# Designing a nanobody against a DUF721 protein

The target is a DUF721 domain-containing protein from Bacteroidales.

Target sequence: MKRTDPEKIGDVLRQTLSNSGLTDRLYETRAINLWPSVVGDEIAALSSRPMIFKRIMTVYVRNAALRQELNMSRSSLVKIINETLGREVITDIRFR

Starting nanobody, numbered sequentially rather than by an antibody scheme: EVQLVESGGGLVQAGGSLRLSCVASGISFDSLSMAWYRQPPGNERDWVATIFPSFTKYADSVKGRFTVSRDNAKNTLYLQMNSLEPEDTATYYCWDQLNKIWGQGTLVTVSS

In silico complex, binder last:
Amino acid sequence: MKRTDPEKIGDVLRQTLSNSGLTDRLYETRAINLWPSVVGDEIAALSSRPMIFKRIMTVYVRNAALRQELNMSRSSLVKIINETLGREVITDIRFR
Amino acid sequence: EVQLVESGGGLVQAGGSLRLSCVASGISFDSLSMAWYRQPPGNERDWVATIFPSFTKYADSVKGRFTVSRDNAKNTLYLQMNSLEPEDTATYYCWDQLNKIWGQGTLVTVSS
């Protein structure tokens, strides 16, 4: 049936220690990993792996035209990411 | 359950036009990114275009000839293909990037 899943270890710690910092980091990792599914593999390949700090997702995009177009979609992208995860993980995305 | 159904494929002469449709159920188009891919006979699937709520990005090979649009009230994604070339012959698929769901495909054949 199983080997211990890293997600299950985090859940056990949450139940016994009540550590909201571990939960936040878990959801941040999920949001980062969701990025290729949100924008598609082709656009994800033109961008860096996202980073999250203080609920702001930062993504580097070399192509200036694509960066400008992504900036115009920021509120939609934040909404899609948070709704998919069922939690307000990020409040903004910055494309640099 | 998310389902995608493409239609509108067929035989068309070079220089002609064709409009493909992709009807989605189980999702709302206004909150998701969708894409068109195509698979030429005997080849791998190639990316054609990705549409977001506010913009569309196209593969260089189709830019200027193909236009993606959507009708959110009908949950339908369109691919308008103009100035078709024999190299555009392929089965065209719509793709839900978030849910990882392909449509069944619709065949487009461009004769010279």

All structures and binding effects here come from computation, not experiment.

## CDR2 and its neighbours

Would F to I at binder position 52 be a step backward? This CDR2 phenylalanine rests against the target's V39 and I43.

No, it is predicted to be a large step forward. I52 only grazes the target's V38, V39, S73 and L77, but binder P53 now meets target I80, and binder S31 and S33 gain hydrogen bonds while S54 loses one. The smaller side chain may let its neighbours settle closer. This design becomes the parent, the best so far, on which the next trial builds.

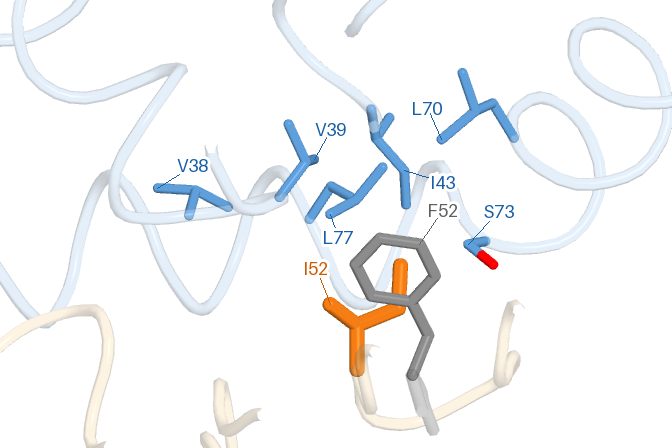
F to I at position 52 near target V39, I43 and L77, with the old side chain gray, the new one orange and target residues blue. Here and below, any dashes link polar atoms that lie close in one sampled model; the text goes by what most predictions agree on, which may be fewer bonds.

What do four simultaneous changes do to binding: T to S at position 50, P to L at 53, F to L at 55 and L to Y at 98? On the target, T50 touches I43; P53 touches S76 and I80; F55 touches I43, L66 and E69; and CDR3's L98 touches S37, V38 and I80.

They sharply weaken predicted binding, and the parent stays. No reliable pose emerges, and no single change can be blamed.

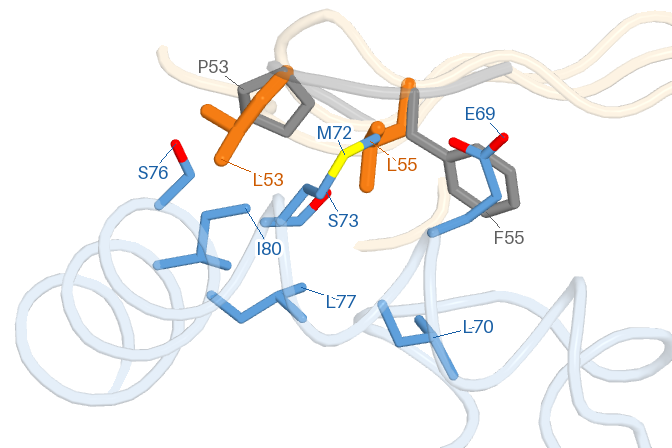
F to L at position 55 and P to L at 53, overlaid on the parent's pose near target E69, S76 and I80.

Is L to R at position 98 favourable or unfavourable? The leucine lies against the target's S37, V38 and I80.

Unfavourable, by prediction, so it is dropped. The arginine only brushes target S37, and hydrogen bonds rearrange elsewhere. A charged side chain probably suits this largely hydrophobic patch poorly.

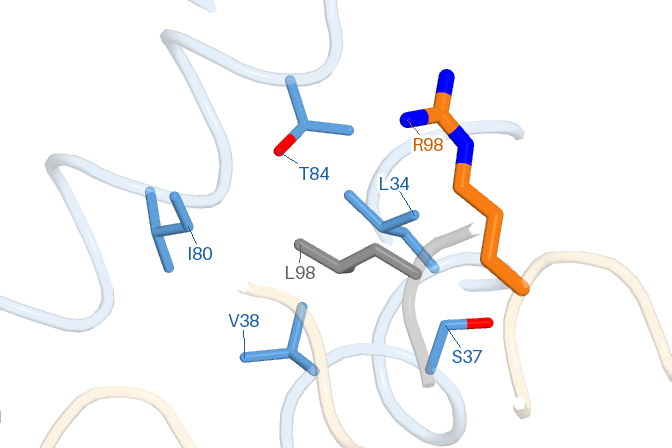
L to R at position 98, beside target S37, V38 and I80.

Would P to Y at position 53 help or hurt the interaction? The proline sits against the target's S76 and I80.

Neither, really: predicted binding holds steady, and the parent is retained. The pose shifts, the tyrosine meets target E69, and binder S33 trades its backbone hydrogen bonds with target S37 and V38 for one with V39. Gains and losses seem to cancel.

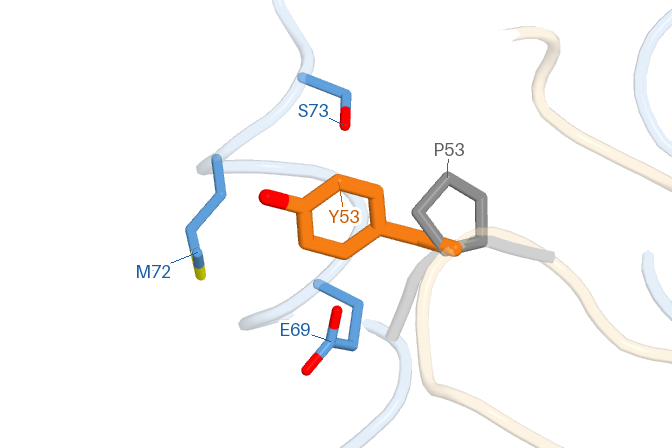
P to Y at position 53 near target E69, M72 and S73, with the parent overlaid on the new pose.

Would F to W at position 55 set the binder back? The phenyl ring contacts the target's I43, L66 and E69.

Yes, modelled binding worsens, so phenylalanine stays. Tryptophan keeps those partners, adds target L70 and hydrogen-bonds to E69. These contacts do not explain the loss, though the larger ring may fit less comfortably.

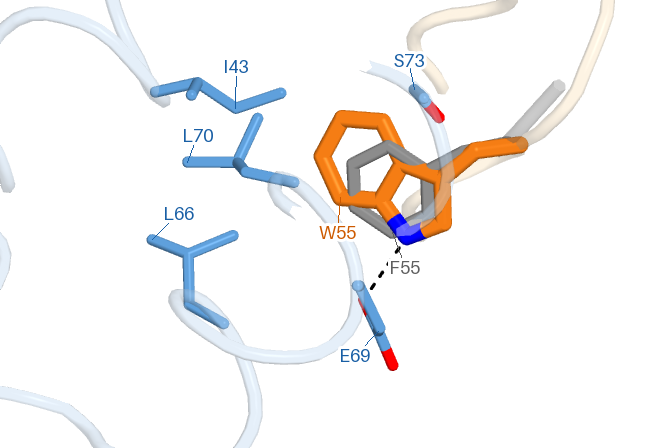
F to W at position 55, among target I43, L66, E69 and L70.

## The loops around target residues 37 to 40

What does Q to N at position 97 do to binding? This CDR3 glutamine only skims the target from S37 to G40.

It strengthens predicted binding and joins the parent. Asparagine settles against target S37, and the binder's framework Y37 now packs against target E42. The shorter amide may fit more easily beside this stretch.

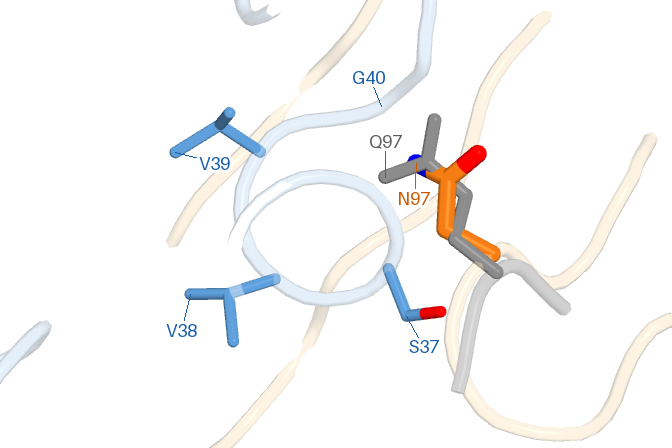
Q to N at position 97, alongside target S37 to G40.

Is it favourable to combine S to Y at position 54, F to K at 55, N to Q at 97 and L to N at 98? On the target, S54 touches S73; F55 touches I43, L66, E69 and L70; N97 touches S37; and L98 touches S37, V38 and I80.

It is predicted to be strongly unfavourable, and the set is discarded. The variant has no dependable pose. Making two hydrophobic contact residues polar is a plausible cause, but the changes cannot be separated here.

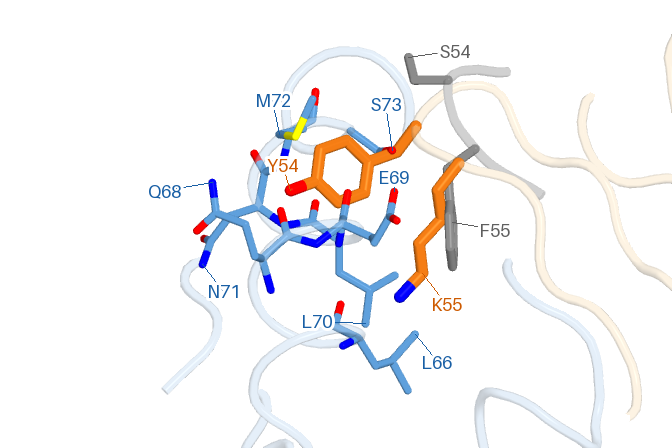
S to Y at position 54 and F to K at 55, overlaid on the parent's pose near target L66, E69 and S73.

Would S to G at position 33 help or hurt? This CDR1 serine hydrogen-bonds to the backbone of target V38.

It hurts predicted binding greatly, so serine remains. Glycine scarcely reaches target V38, and binder L98 loses contact with target I80. Removing the hydroxyl and loosening the loop probably both cost something.

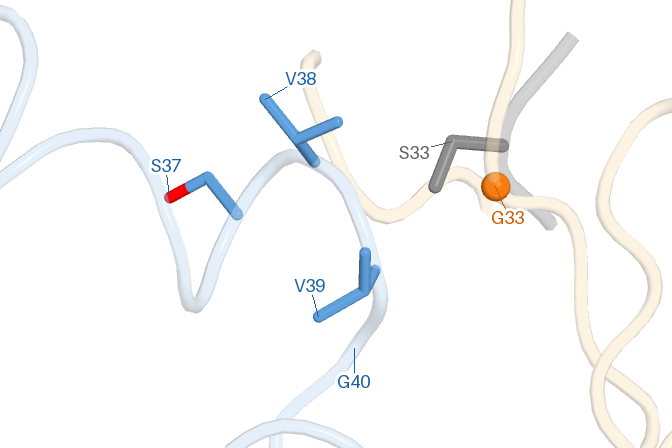
S to G at position 33, beside target V38 and V39.

## Aromatic side chains at the interface

Would F to Y at position 55 be a step backward? The ring currently lies against the target's I43, L66, E69 and L70.

Yes, computed binding declines, and the parent stands. Tyrosine keeps only target I43 and L66, and binder Y37 loses its hold on target E42. The extra hydroxyl may be hard to accommodate on this mostly nonpolar surface.

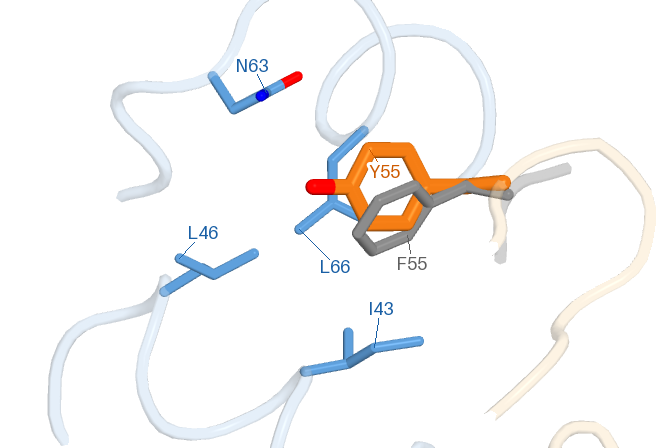
F to Y at position 55 near target I43 and L66, with the parent overlaid on the new pose.

What does K to Y at position 100 do to binding? This CDR3 lysine hydrogen-bonds to target S37.

It markedly weakens predicted binding, so lysine is kept. Tyrosine also hydrogen-bonds to target S37, leaving the drop unexplained by contacts. Lysine's charge or flexibility may matter.

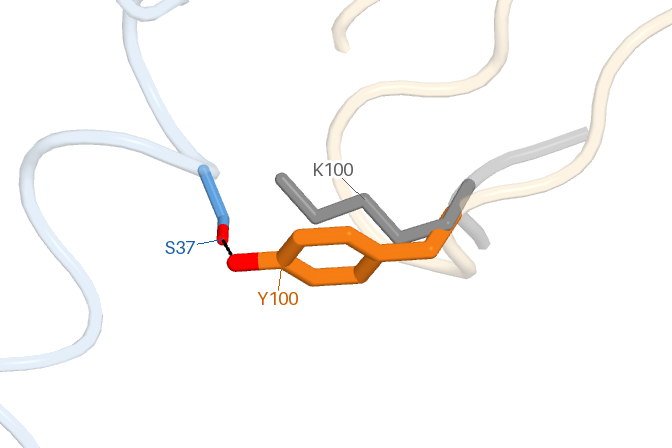
K to Y at position 100, next to target S37.

## The loops against the target's helices

Is it favourable or unfavourable to make S to T at position 28, L to P at 32, I to L at 52 and P to G at 53 together? S28 has no lasting target contact. L32 grazes target I80, I52 grazes target V38, V39, L70, S73 and L77, and P53 rests on target S76 and I80.

Favourable, by prediction, and all four enter the parent. P32 nestles against target V38, L77 and I80, and L52 against target V39, I43 and L70. T28 still makes no steady contact, and G53 just brushes target E69. Binder S33 bonds to target V39's backbone, and the backbone of binder S54 to target E69. Fuller hydrophobic packing probably helps, though no one change can take the credit.

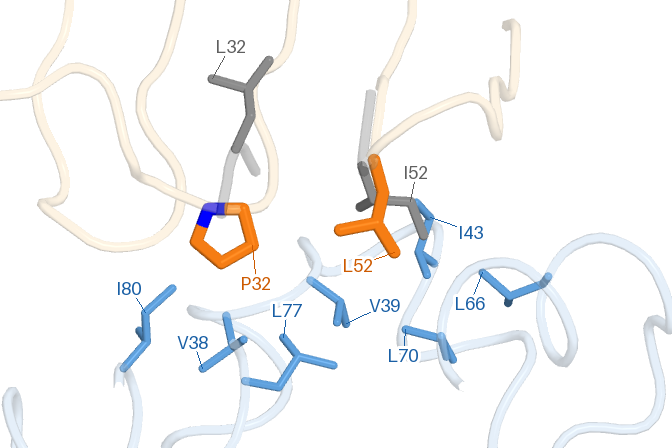
I to L at position 52 and L to P at 32 near target V38, V39, L70 and I80, with the parent overlaid on the new pose.

Would T to V at position 50, G to F at 53, F to I at 55 and N to K at 97 together help or hurt? On the target, T50 touches I43, G53 grazes E69 and N97 touches G40, while F55 spans I43, L46, N63, A65, L66 and E69.

They hurt predicted binding badly, and none is kept. The pose shifts. V50 still meets target I43, F53 reaches target S73, S76 and L77, and K97 forms a salt bridge with target D41. However, I55 retains only target L66 and E69, and binder P32, S33 and L52 each lose a contact. These losses may outweigh the additions.

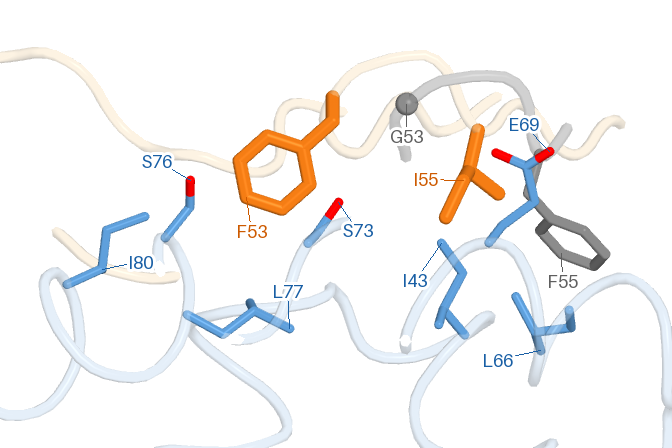
F to I at position 55 and G to F at 53, near target L66, E69, S73 and L77.

Would L to Y at position 98 be a setback? The leucine lies on target S37 and V38 and shares a backbone hydrogen bond with S37.

Yes, a large one in the model, so leucine stays. Tyrosine instead reaches target I80 and hydrogen-bonds to T84, while binder K100 loses its bond to target S37. As with arginine, the longer side chain seems unable to take leucine's place against target V38.

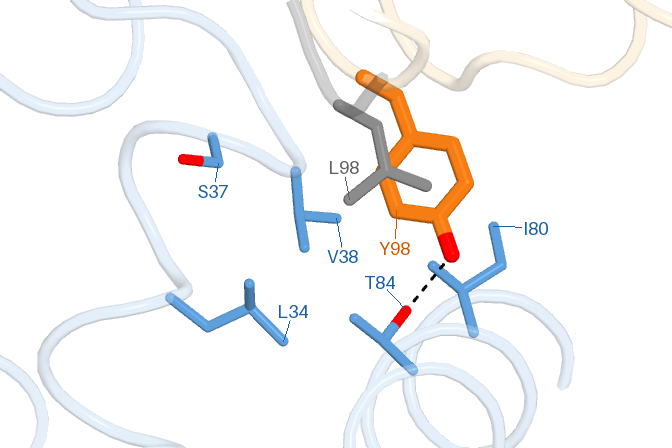
L to Y at position 98, near target S37, V38, I80 and T84.

What does F to K at position 55 do on its own? The ring covers the target's I43, L46, N63, A65, L66 and E69.

Predicted binding falls steeply, and the parent is unchanged. No trustworthy pose is found. Although target E69 offers an opposite charge, lysine probably cannot replace the ring's broad hydrophobic contact.

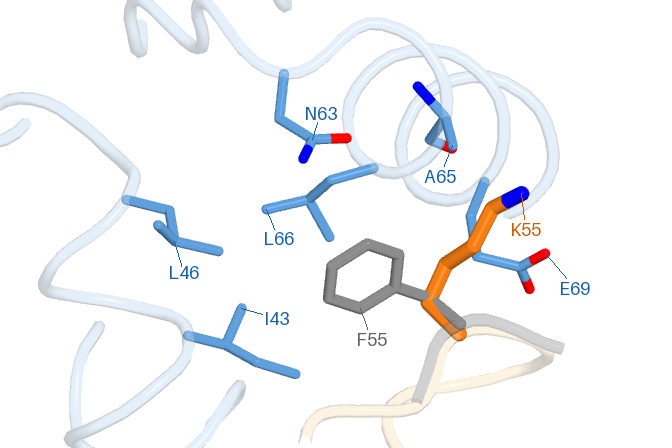
F to K at position 55, overlaid on the parent's pose near target I43, L66 and E69.

Is P to F at position 32 favourable or unfavourable? The proline fits against the target's V38, L77 and I80.

Strongly unfavourable, by prediction, so it is dropped. Phenylalanine keeps only target L77, and binder F55 loses target N63 and E69. The larger ring may disturb how the loops sit.

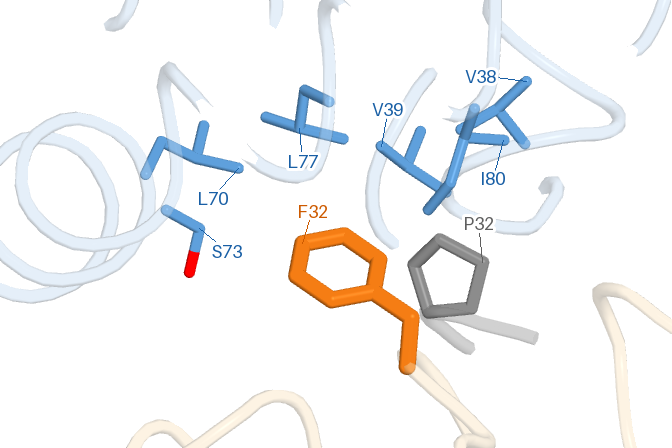
P to F at position 32, near target V38, L77 and I80.

Would P to V at position 32 help or hurt? This replaces the same proline, against target V38, L77 and I80, with a residue of similar size.

It hurts modelled binding severely, and proline stays. Valine makes no lasting target contact. Since both substitutes fare poorly, proline's constraint on the backbone probably matters more than size alone.

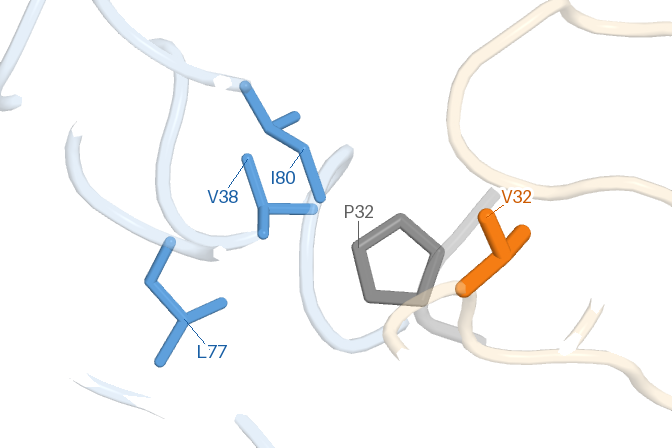
P to V at position 32, near target V38, L77 and I80.

## The whole interface

The best design is predicted to bind far better than the start, with a confidently modelled interface. It carries T28, P32, L52, G53 and N97.

Final sequence: EVQLVESGGGLVQAGGSLRLSCVASGITFDSPSMAWYRQPPGNERDWVATILGSFTKYADSVKGRFTVSRDNAKNTLYLQMNSLEPEDTATYYCWDNLNKIWGQGTLVTVSS

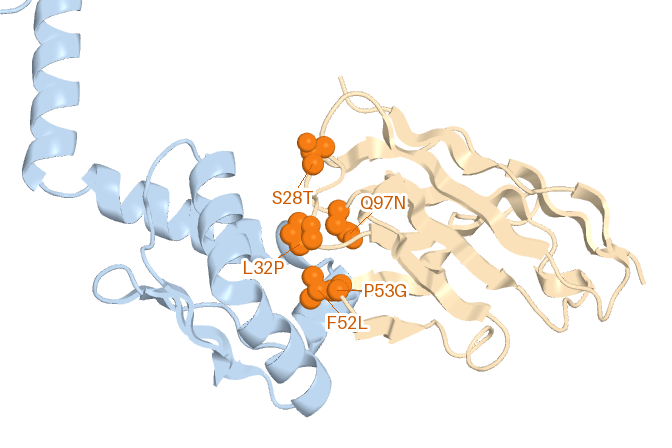
The final complex, with the target pale blue, the binder pale orange and side chains that differ from the start as orange spheres.

The predictions favor close hydrophobic packing on the target's helices. Binder position 55 prefers phenylalanine, against target I43, L46 and L66, over tryptophan, tyrosine or lysine. Position 52 suits a branched aliphatic side chain near target V39 and L70. Position 32 prefers proline against target V38, L77 and I80, and position 98 prefers leucine against target V38.

Along target S37 to G40, the predictions favor binder serine at 33 for its hydrogen bond to the backbone, a short amide at 97 and lysine at 100. Position 53 appears more tolerant. They argue against bulk or charge at 55 and 98, glycine at 33, and trading established packing for a new hydrogen bond or salt bridge.